Tuning a nanobody against a tail assembly chaperone

A tyrosine stands out on a helix of the tail assembly chaperone from Actinoplanes rishiriensis, close to a phenylalanine, and this was the site a nanobody was fitted to. Every structure and outcome here came from computation, with nothing measured.

Target: MPSFSLDDIRCAAEAKYGSTDIDLGSRIVKLLNPLRLPKTRRLALVAVQEKLNTEGADQEALLSEALTLVAESSPAAKALMSAVGDDLAVLVEIFARYSEGTQAGEASPSAG

Starting nanobody: EVQLQESGGGLVQAGGSLRLSCAASGRARSSPINGWFRQAPGKEREFVAEIFRFNGRTYYADSVKGRFTISRDNAKNTVYLQMNSLKPEDTAVYYCAARNLFSNGYDYWGQGTQVTVSS

Computed backbone of the complex, before any changes:
């Protein structure tokens, strides 16, 4: 009966659920795939998504909150938020690319 | 409860065009990401196209680039797939799907509509 090493399984997960990397010039900020976050942050993201689904939602505040939840660290989140400033269009473009990176997870059911 | 409903499938000659529609209801209406997938008999379901609602950014599988266009009518909560220059290998059941911003996959799926391209 074949077995799989835990290291091989970790490598597969890291490859499939990679981060979205934003290059600020001075540093690279990593936005983590939701499956790479602790459970408390994943639950907080669900709450943000529910609020984004409501009419009249404050998109800038909610996407800024999401950014702090998915960033690799609090200093990374602060660096990115400082670089973005009050520019909602840039924030939306960041999450467009973030969502592109998470699409890979859906292909799994049809690949089996 | 079905929250996504496809329509517009049918039989079309190679080189022809067809437009698929996907009407969203319930919670699927507010999902910011919409996509189309297809599955031919005996094959795995494959990605076709995706659109990000906030800015209209689109993504396509290489096999359909330049021939297919995904679009969205926000007022009607309807997503379209315009399929041009159709080939017999495009024959499949086409599924519309929707996902939330922070999901690792599509949360809502339609029942599918058959597209058959004859030579």
């Amino acid at each position: 009966m074949p077995s799989f090493s835990l290291d091989d399984i970790r490598c597969a997960a890291e490859a499939k659920y990679g981060s979205t990397d934003i290059d600020l010039g001075s540093r690279i900020v990593k936005l983590l795939n939701p499956l790479r976050l602790p459970k408390t942050r994943r639950l907080a993201l669900v709450a943000v998504q529910e609020k984004l689904n409501t009419e009249g939602a404050d998109q800038e505040a909610l996407l800024s909150e999401a950014l702090t939840l998915v960033a690799e660290s609090s200093p990374a989140a602060k660096a990115l938020m400082s670089a973005v400033g009050d520019d909602l269009a840039v924030l939306v473009e960041i999450f467009a690319r973030y969502s592109e990176g998470t699409q890979a997870g859906e292909a799994s059911p049809s690949a089996g | 409860e079905v929250q996504l409903q496809e329509s517009g499938g049918g039989l079309v000659q190679a080189g022809g065009s067809l437009r698929l529609s996907c009407a969203a209801s319930g919670r699927a209406r507010s999902s910011p990401i919409n996509g189309w997938f297809r599955q031919a008999p005996g094959k795995e379901r494959e990605f076709v196209a995706e659109i990000f609602r906030f800015n209209g950014r689109t993504y396509y599988a290489d096999s359909v680039k330049g021939r297919f266009t995904i679009s969205r009518d926000n007022a009607k909560n309807t997503v379209y797939l315009q399929m041009n220059s159709l080939k017999p290998e495009d024959t499949a059941v086409y599924y519309c799907a929707a996902r939330n911003l922070f999901s690792n996959g599509y949360d809502y799926w339609g029942q599918g509509t058959q597209v058959t391209v004859s030579s």

Numbering is sequential along each chain rather than by an antibody scheme. Swaps are always in the binder, and each candidate was built on and compared with the incumbent, the best design so far.

The first candidate changed CDR3: arginine 99 to alanine, asparagine 104 to phenylalanine and glycine 105 to arginine. Arg99 had hydrogen-bonded to target Thr102 and the Ser99 backbone. Asn104 had bonded to target Asn33 and rested on Tyr17 and Leu35, while Gly105 grazed target Thr102 and Glu106. With these swaps introduced, predicted affinity fell. No reliable pose emerged, perhaps because the polar anchors were gone.

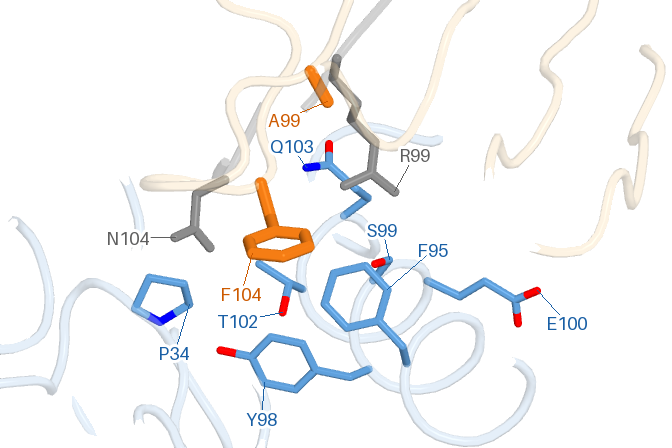
Asparagine 104 to phenylalanine and arginine 99 to alanine near target Tyr98, Ser99 and Thr102, with old side chains gray, new ones orange and the target blue. The close-ups each come from a single predicted structure, whose polar contacts are dashed; some don't hold up in repeat predictions, and the text doesn't count them.

Next came serine 30 to glycine in CDR1 and tyrosine 106 to phenylalanine in CDR3. The serine had leaned on target Asn53, and the tyrosine had brushed target Glu106. My read on the prediction: probably a gain in affinity, and this became the incumbent. Both new residues made only faint contact, but binder Asn100 gained a hydrogen bond to target Asn53, suggesting the loops had resettled.

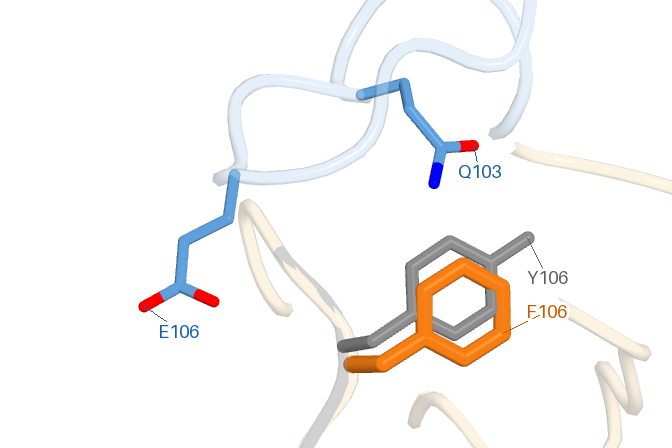
Tyrosine 106 to phenylalanine beside target Gln103 and Glu106.

Isoleucine 33 to aspartate, in a CDR1 residue that grazed target Ser99, was paired with arginine 99 to glutamate, at the link to target Ser99, Thr102 and Gln103. The pair is worth a look, because it greatly impaired predicted binding. No dependable pose remained. Acids probably suit this already acidic stretch of target poorly.

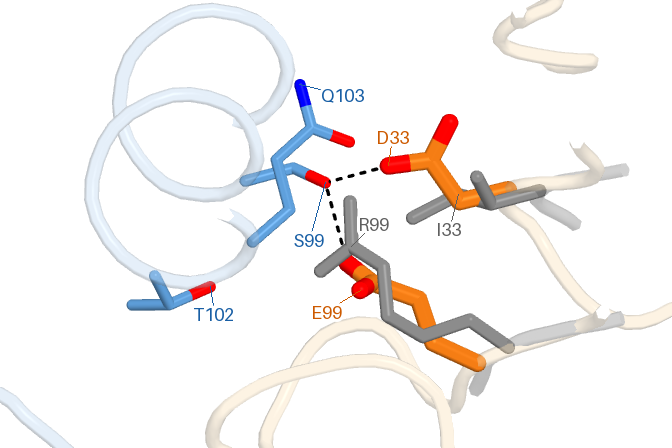
Arginine 99 to glutamate and isoleucine 33 to aspartate near target Ser99, Thr102 and Gln103.

Serine 31 to arginine came with phenylalanine 52 to threonine. The serine had skimmed target Asn53, and the CDR2 ring had lain against target Phe95 and Ala96. Given these swaps, the binder was expected to bind worse. Arg31 hardly engaged, and Thr52 had no lasting contact, probably being too short to reach that hydrophobic surface.

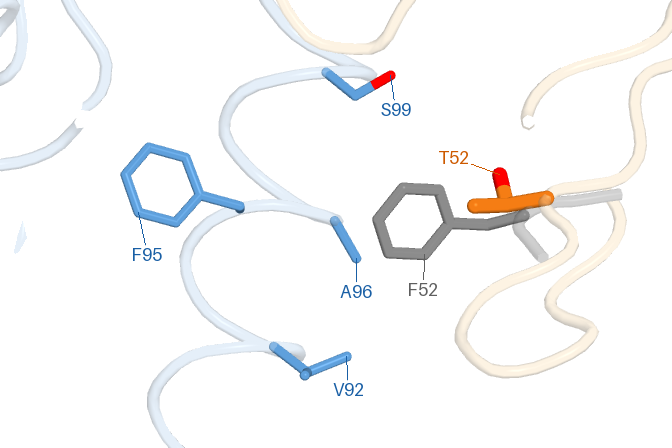
Phenylalanine 52 to threonine near target Phe95 and Ala96.

Another candidate combined isoleucine 33 to leucine, phenylalanine 54 to leucine and asparagine 100 to glycine. The old residues had, respectively, grazed target Ser99, rested on Gln59, and contacted Gln49 and Asn53. With these introduced, predicted affinity rose, and all were kept. Leu33 settled onto target Ser99, while Leu54 and Gly100 touched little. Leucine's shape may fit better at 33, though no swap was isolated.

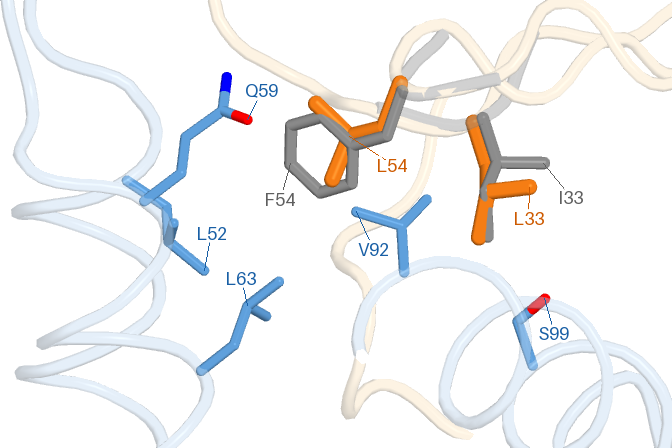
Phenylalanine 54 to leucine and isoleucine 33 to leucine near target Gln59, Val92 and Ser99.

Proline 32 to glutamine went in with glycine 56 to aspartate. The CDR1 proline had sat against target Gln49, and the CDR2 glycine had no regular partner. My read: probably a gain in modelled affinity, so both carried forward. Gln32 hydrogen-bonded to target Gln49 and Asn53 and lay against Leu52, while Asp56 stayed clear. An amide that both donates and accepts hydrogen bonds plausibly suits those target amides.

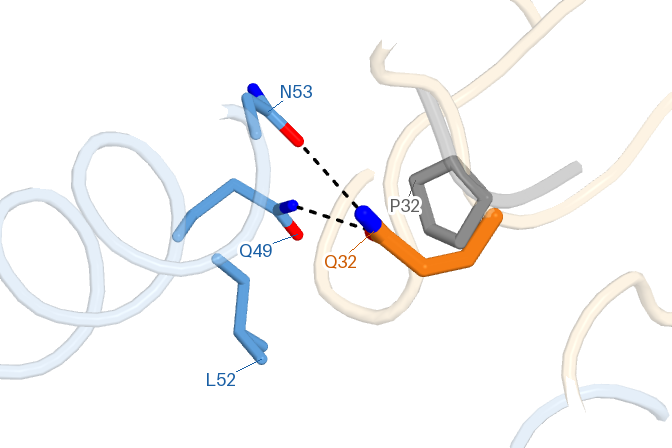
Proline 32 to glutamine beside target Gln49, Leu52 and Asn53.

Then came phenylalanine 102 to glutamate with asparagine 104 to glutamine. The CDR3 ring had nestled among target Leu45, Gln49, Ala66, Phe95 and Tyr98, and the asparagine had bonded to target Asn33. This one deserves a look because it sharply weakened predicted binding. The pose became uncertain, and burying a charge in a greasy pocket is the likeliest cause.

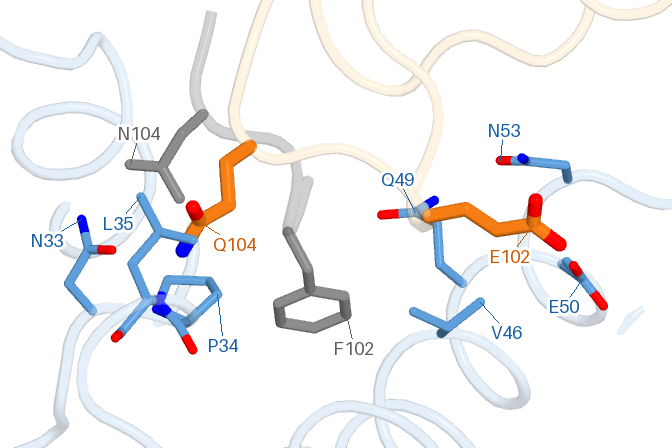
Phenylalanine 102 to glutamate and asparagine 104 to glutamine, overlaid on the earlier design's pose near target Asn33, Leu35 and Gln49.

Serine 31 to threonine and glycine 100 to tyrosine replaced residues that only brushed target Asn53 and Gln49, respectively. Given both, the binder was predicted to bind better, making a new incumbent. Tyr100 lay against target Gln49, and the backbone of binder residues 29 to 31 hydrogen-bonded to target Asn53. Added ring contact and a better seated CDR1 may both have helped.

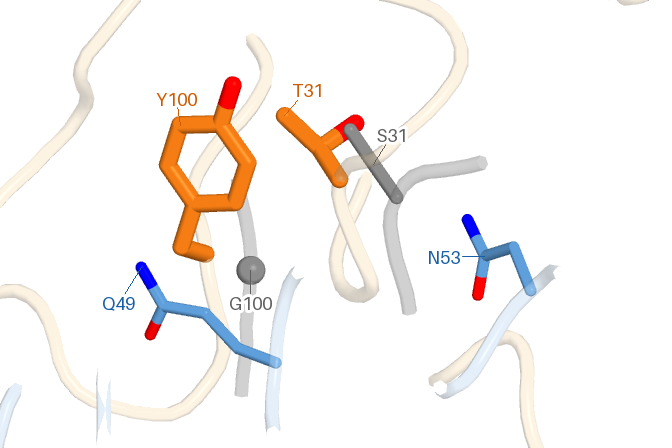
Serine 31 to threonine and glycine 100 to tyrosine beside target Asn53 and Gln49.

Glutamine 32 to lysine and leucine 33 to phenylalanine followed. The glutamine had spanned target Gln49, Leu52 and Asn53, and the leucine had rested on target Ser99. With these introduced, computed affinity fell steeply. Phe33 still met Ser99, but Lys32 held only Asn53, and the neighboring CDR1 backbone bonds vanished. The loop had probably been unseated.

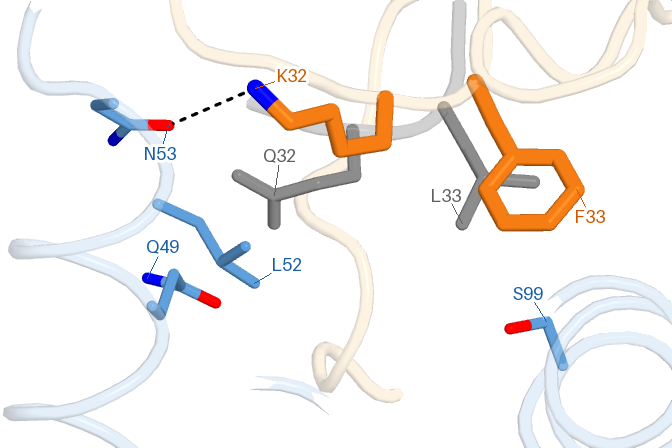
Glutamine 32 to lysine and leucine 33 to phenylalanine near target Gln49, Leu52, Asn53 and Ser99.

Arginine 99 to glutamine was tried with glycine 105 to tryptophan. Both old residues had hydrogen-bonded to target Thr102, the glycine backbone to backbone. My read: probably a loss in predicted affinity. Trp105 reached target Leu35, but Gln99 merely grazed target Gln103, and the bonds to Thr102 disappeared. Glutamine may lack the reach for arginine's job.

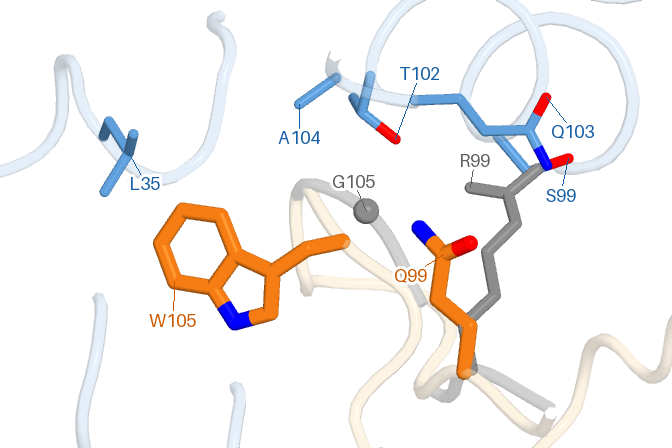
Arginine 99 to glutamine and glycine 105 to tryptophan near target Leu35, Thr102 and Gln103.

Glutamine 32 to arginine and phenylalanine 102 to tryptophan altered the contact with target Gln49, Leu52 and Asn53 and the ring in the pocket. The pair merits a look because it impaired modelled binding. Trp102 kept most pocket contacts but lost target Tyr98, and Arg32 turned to target Gln59. CDR1 also shed bonds to target Asn53, so either swap could be responsible.

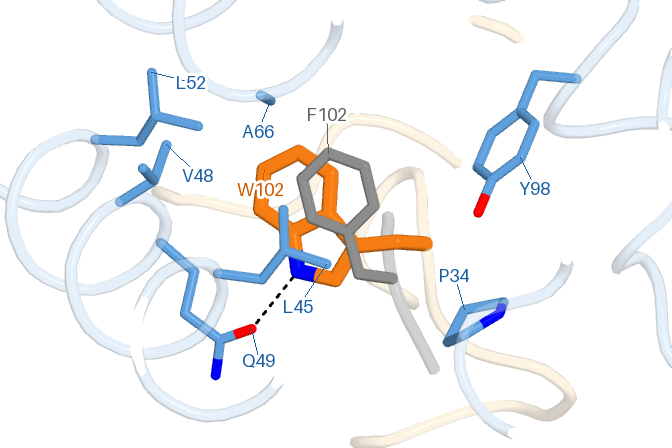
Phenylalanine 102 to tryptophan among target Leu45, Val48, Gln49, Ala66 and Tyr98.

Asparagine 104 to serine came with phenylalanine 106 to leucine. The asparagine had touched target Tyr17, Asn33 and Leu35, and the ring now rested on target Gln103. Given these, the binder was expected to bind worse. Ser104 retained only Leu35, and Leu106 had no stable partner. Both smaller side chains seemed to fall short.

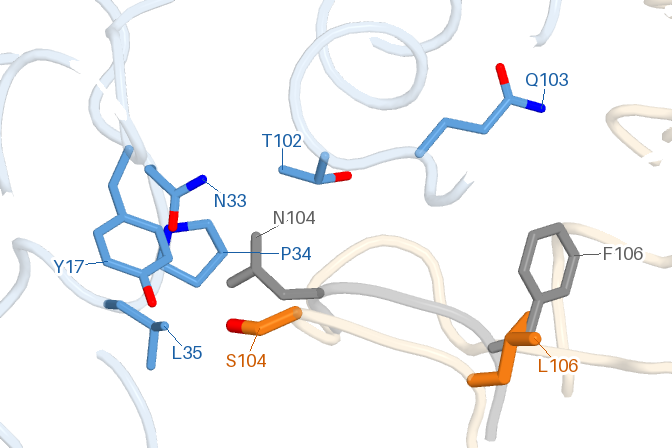
Asparagine 104 to serine and phenylalanine 106 to leucine near target Tyr17, Asn33, Leu35 and Gln103.

Threonine 31 to isoleucine and threonine 58 to isoleucine changed residues whose backbones had bonded to target Asn53 and Gly112, respectively. With these introduced, predicted affinity dropped a long way. Ile31 kept its bond, but Ile58 in CDR2 lost contact, and binder Gly30 and Gln32 also gave up bonds. The contacts don't fully explain so large a drop.

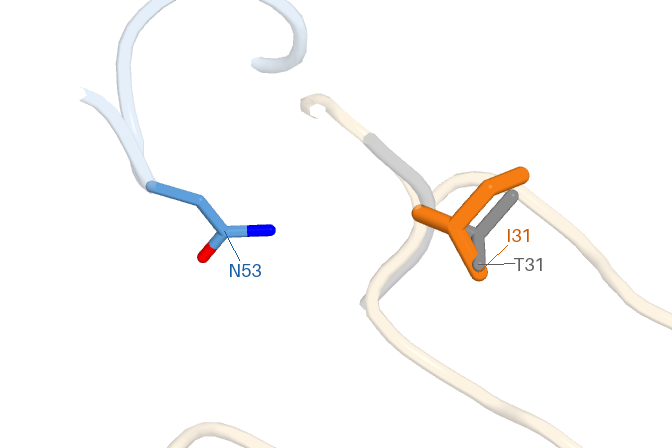
Threonine 31 to isoleucine beside target Asn53.

Arginine 99 to proline and glycine 105 to alanine again changed the residues bonded to target Thr102. My read: probably a large loss in computed affinity. No trustworthy pose was found. Proline cannot supply arginine's hydrogen bonds, and both swaps may have constrained CDR3.

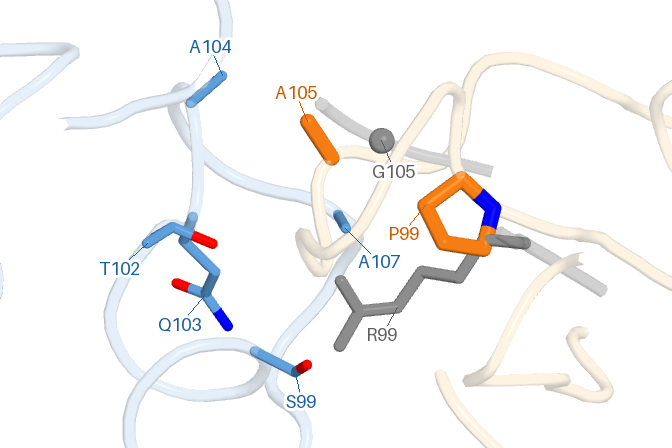
Glycine 105 to alanine and arginine 99 to proline near target Ser99, Thr102 and Gln103.

Glutamine 32 to tyrosine and phenylalanine 102 to valine replaced the amide bridging target Gln49 and Asn53 and the pocket's ring. These are worth a look because they severely impaired predicted binding. Tyr32 only skimmed target Leu52. Val102 touched target Pro34, Leu45 and Tyr98 but lost Gln49, Ala66 and Phe95, suggesting an underfilled pocket.

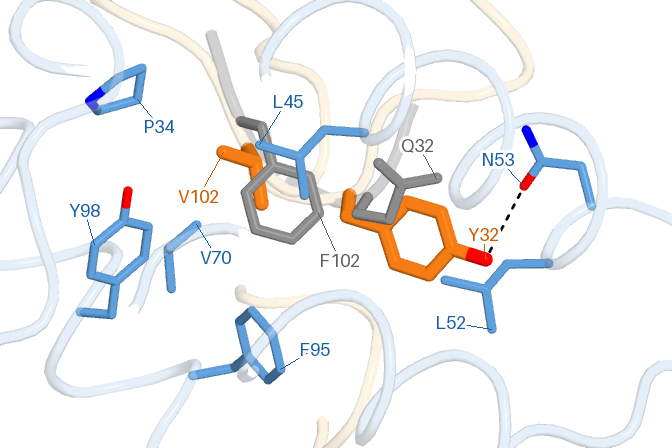
Phenylalanine 102 to valine and glutamine 32 to tyrosine near target Leu45, Leu52, Phe95 and Tyr98.

Threonine 31 to leucine went in with tyrosine 59 to leucine. The threonine's backbone had bonded to target Asn53, and the CDR2 tyrosine had bonded to target Ala96 and Glu100 while resting on Pro109 and Ser110. Given these, the binder was predicted to bind about the same, and the incumbent stayed. Leu31 hardly touched, and Leu59 kept only packing against Glu100. Binder Arg57 moved its salt bridge from target Glu93 to Glu100, perhaps compensating.

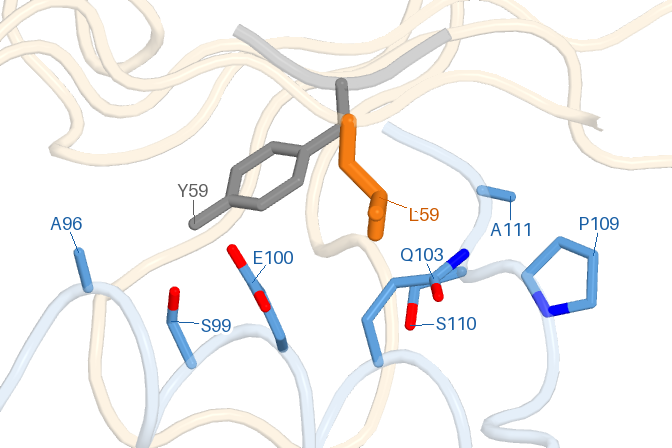
Tyrosine 59 to leucine near target Ala96, Glu100, Pro109 and Ser110.

The best design overall was therefore the eighth candidate, carrying Gly30, Thr31, Gln32, Leu33, Leu54, Asp56, Tyr100 and Phe106. It was predicted to bind far better than the start, with a confidently modelled interface.

Final nanobody: EVQLQESGGGLVQAGGSLRLSCAASGRARGTQLNGWFRQAPGKEREFVAEIFRLNDRTYYADSVKGRFTISRDNAKNTVYLQMNSLKPEDTAVYYCAARYLFSNGFDYWGQGTQVTVSS

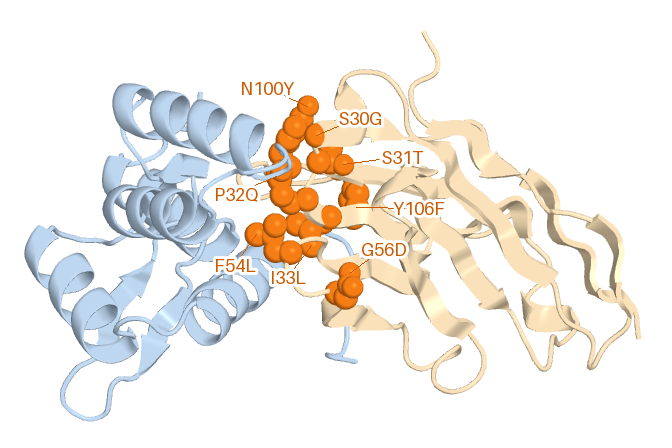
The final complex, with the target pale blue, the binder pale orange and side chains that differ from the start as orange spheres.

Since swaps always came in groups, the lessons for single positions are inferences. The predictions favor phenylalanine at binder 102, filling the pocket formed by target Leu45, Ala66, Phe95 and Tyr98, and another at 52, covering target Phe95 and Ala96. Around that core they favor well-placed hydrogen bonds: Gln32 and the CDR1 backbone to target Gln49 and Asn53, Arg99 and Gly105 to target Thr102, and Asn104 to target Asn33. Leu33, Tyr100 and Phe106 add packing, while position 59 looks more forgiving.

They argue against acids at binder 33, 99 or 102, basic or aromatic replacements for Gln32, and shrinking the rings at 52, 102 or 106. Every candidate that replaced Arg99, Phe102 or Asn104 was predicted to bind worse, so those are the residues I would preserve first.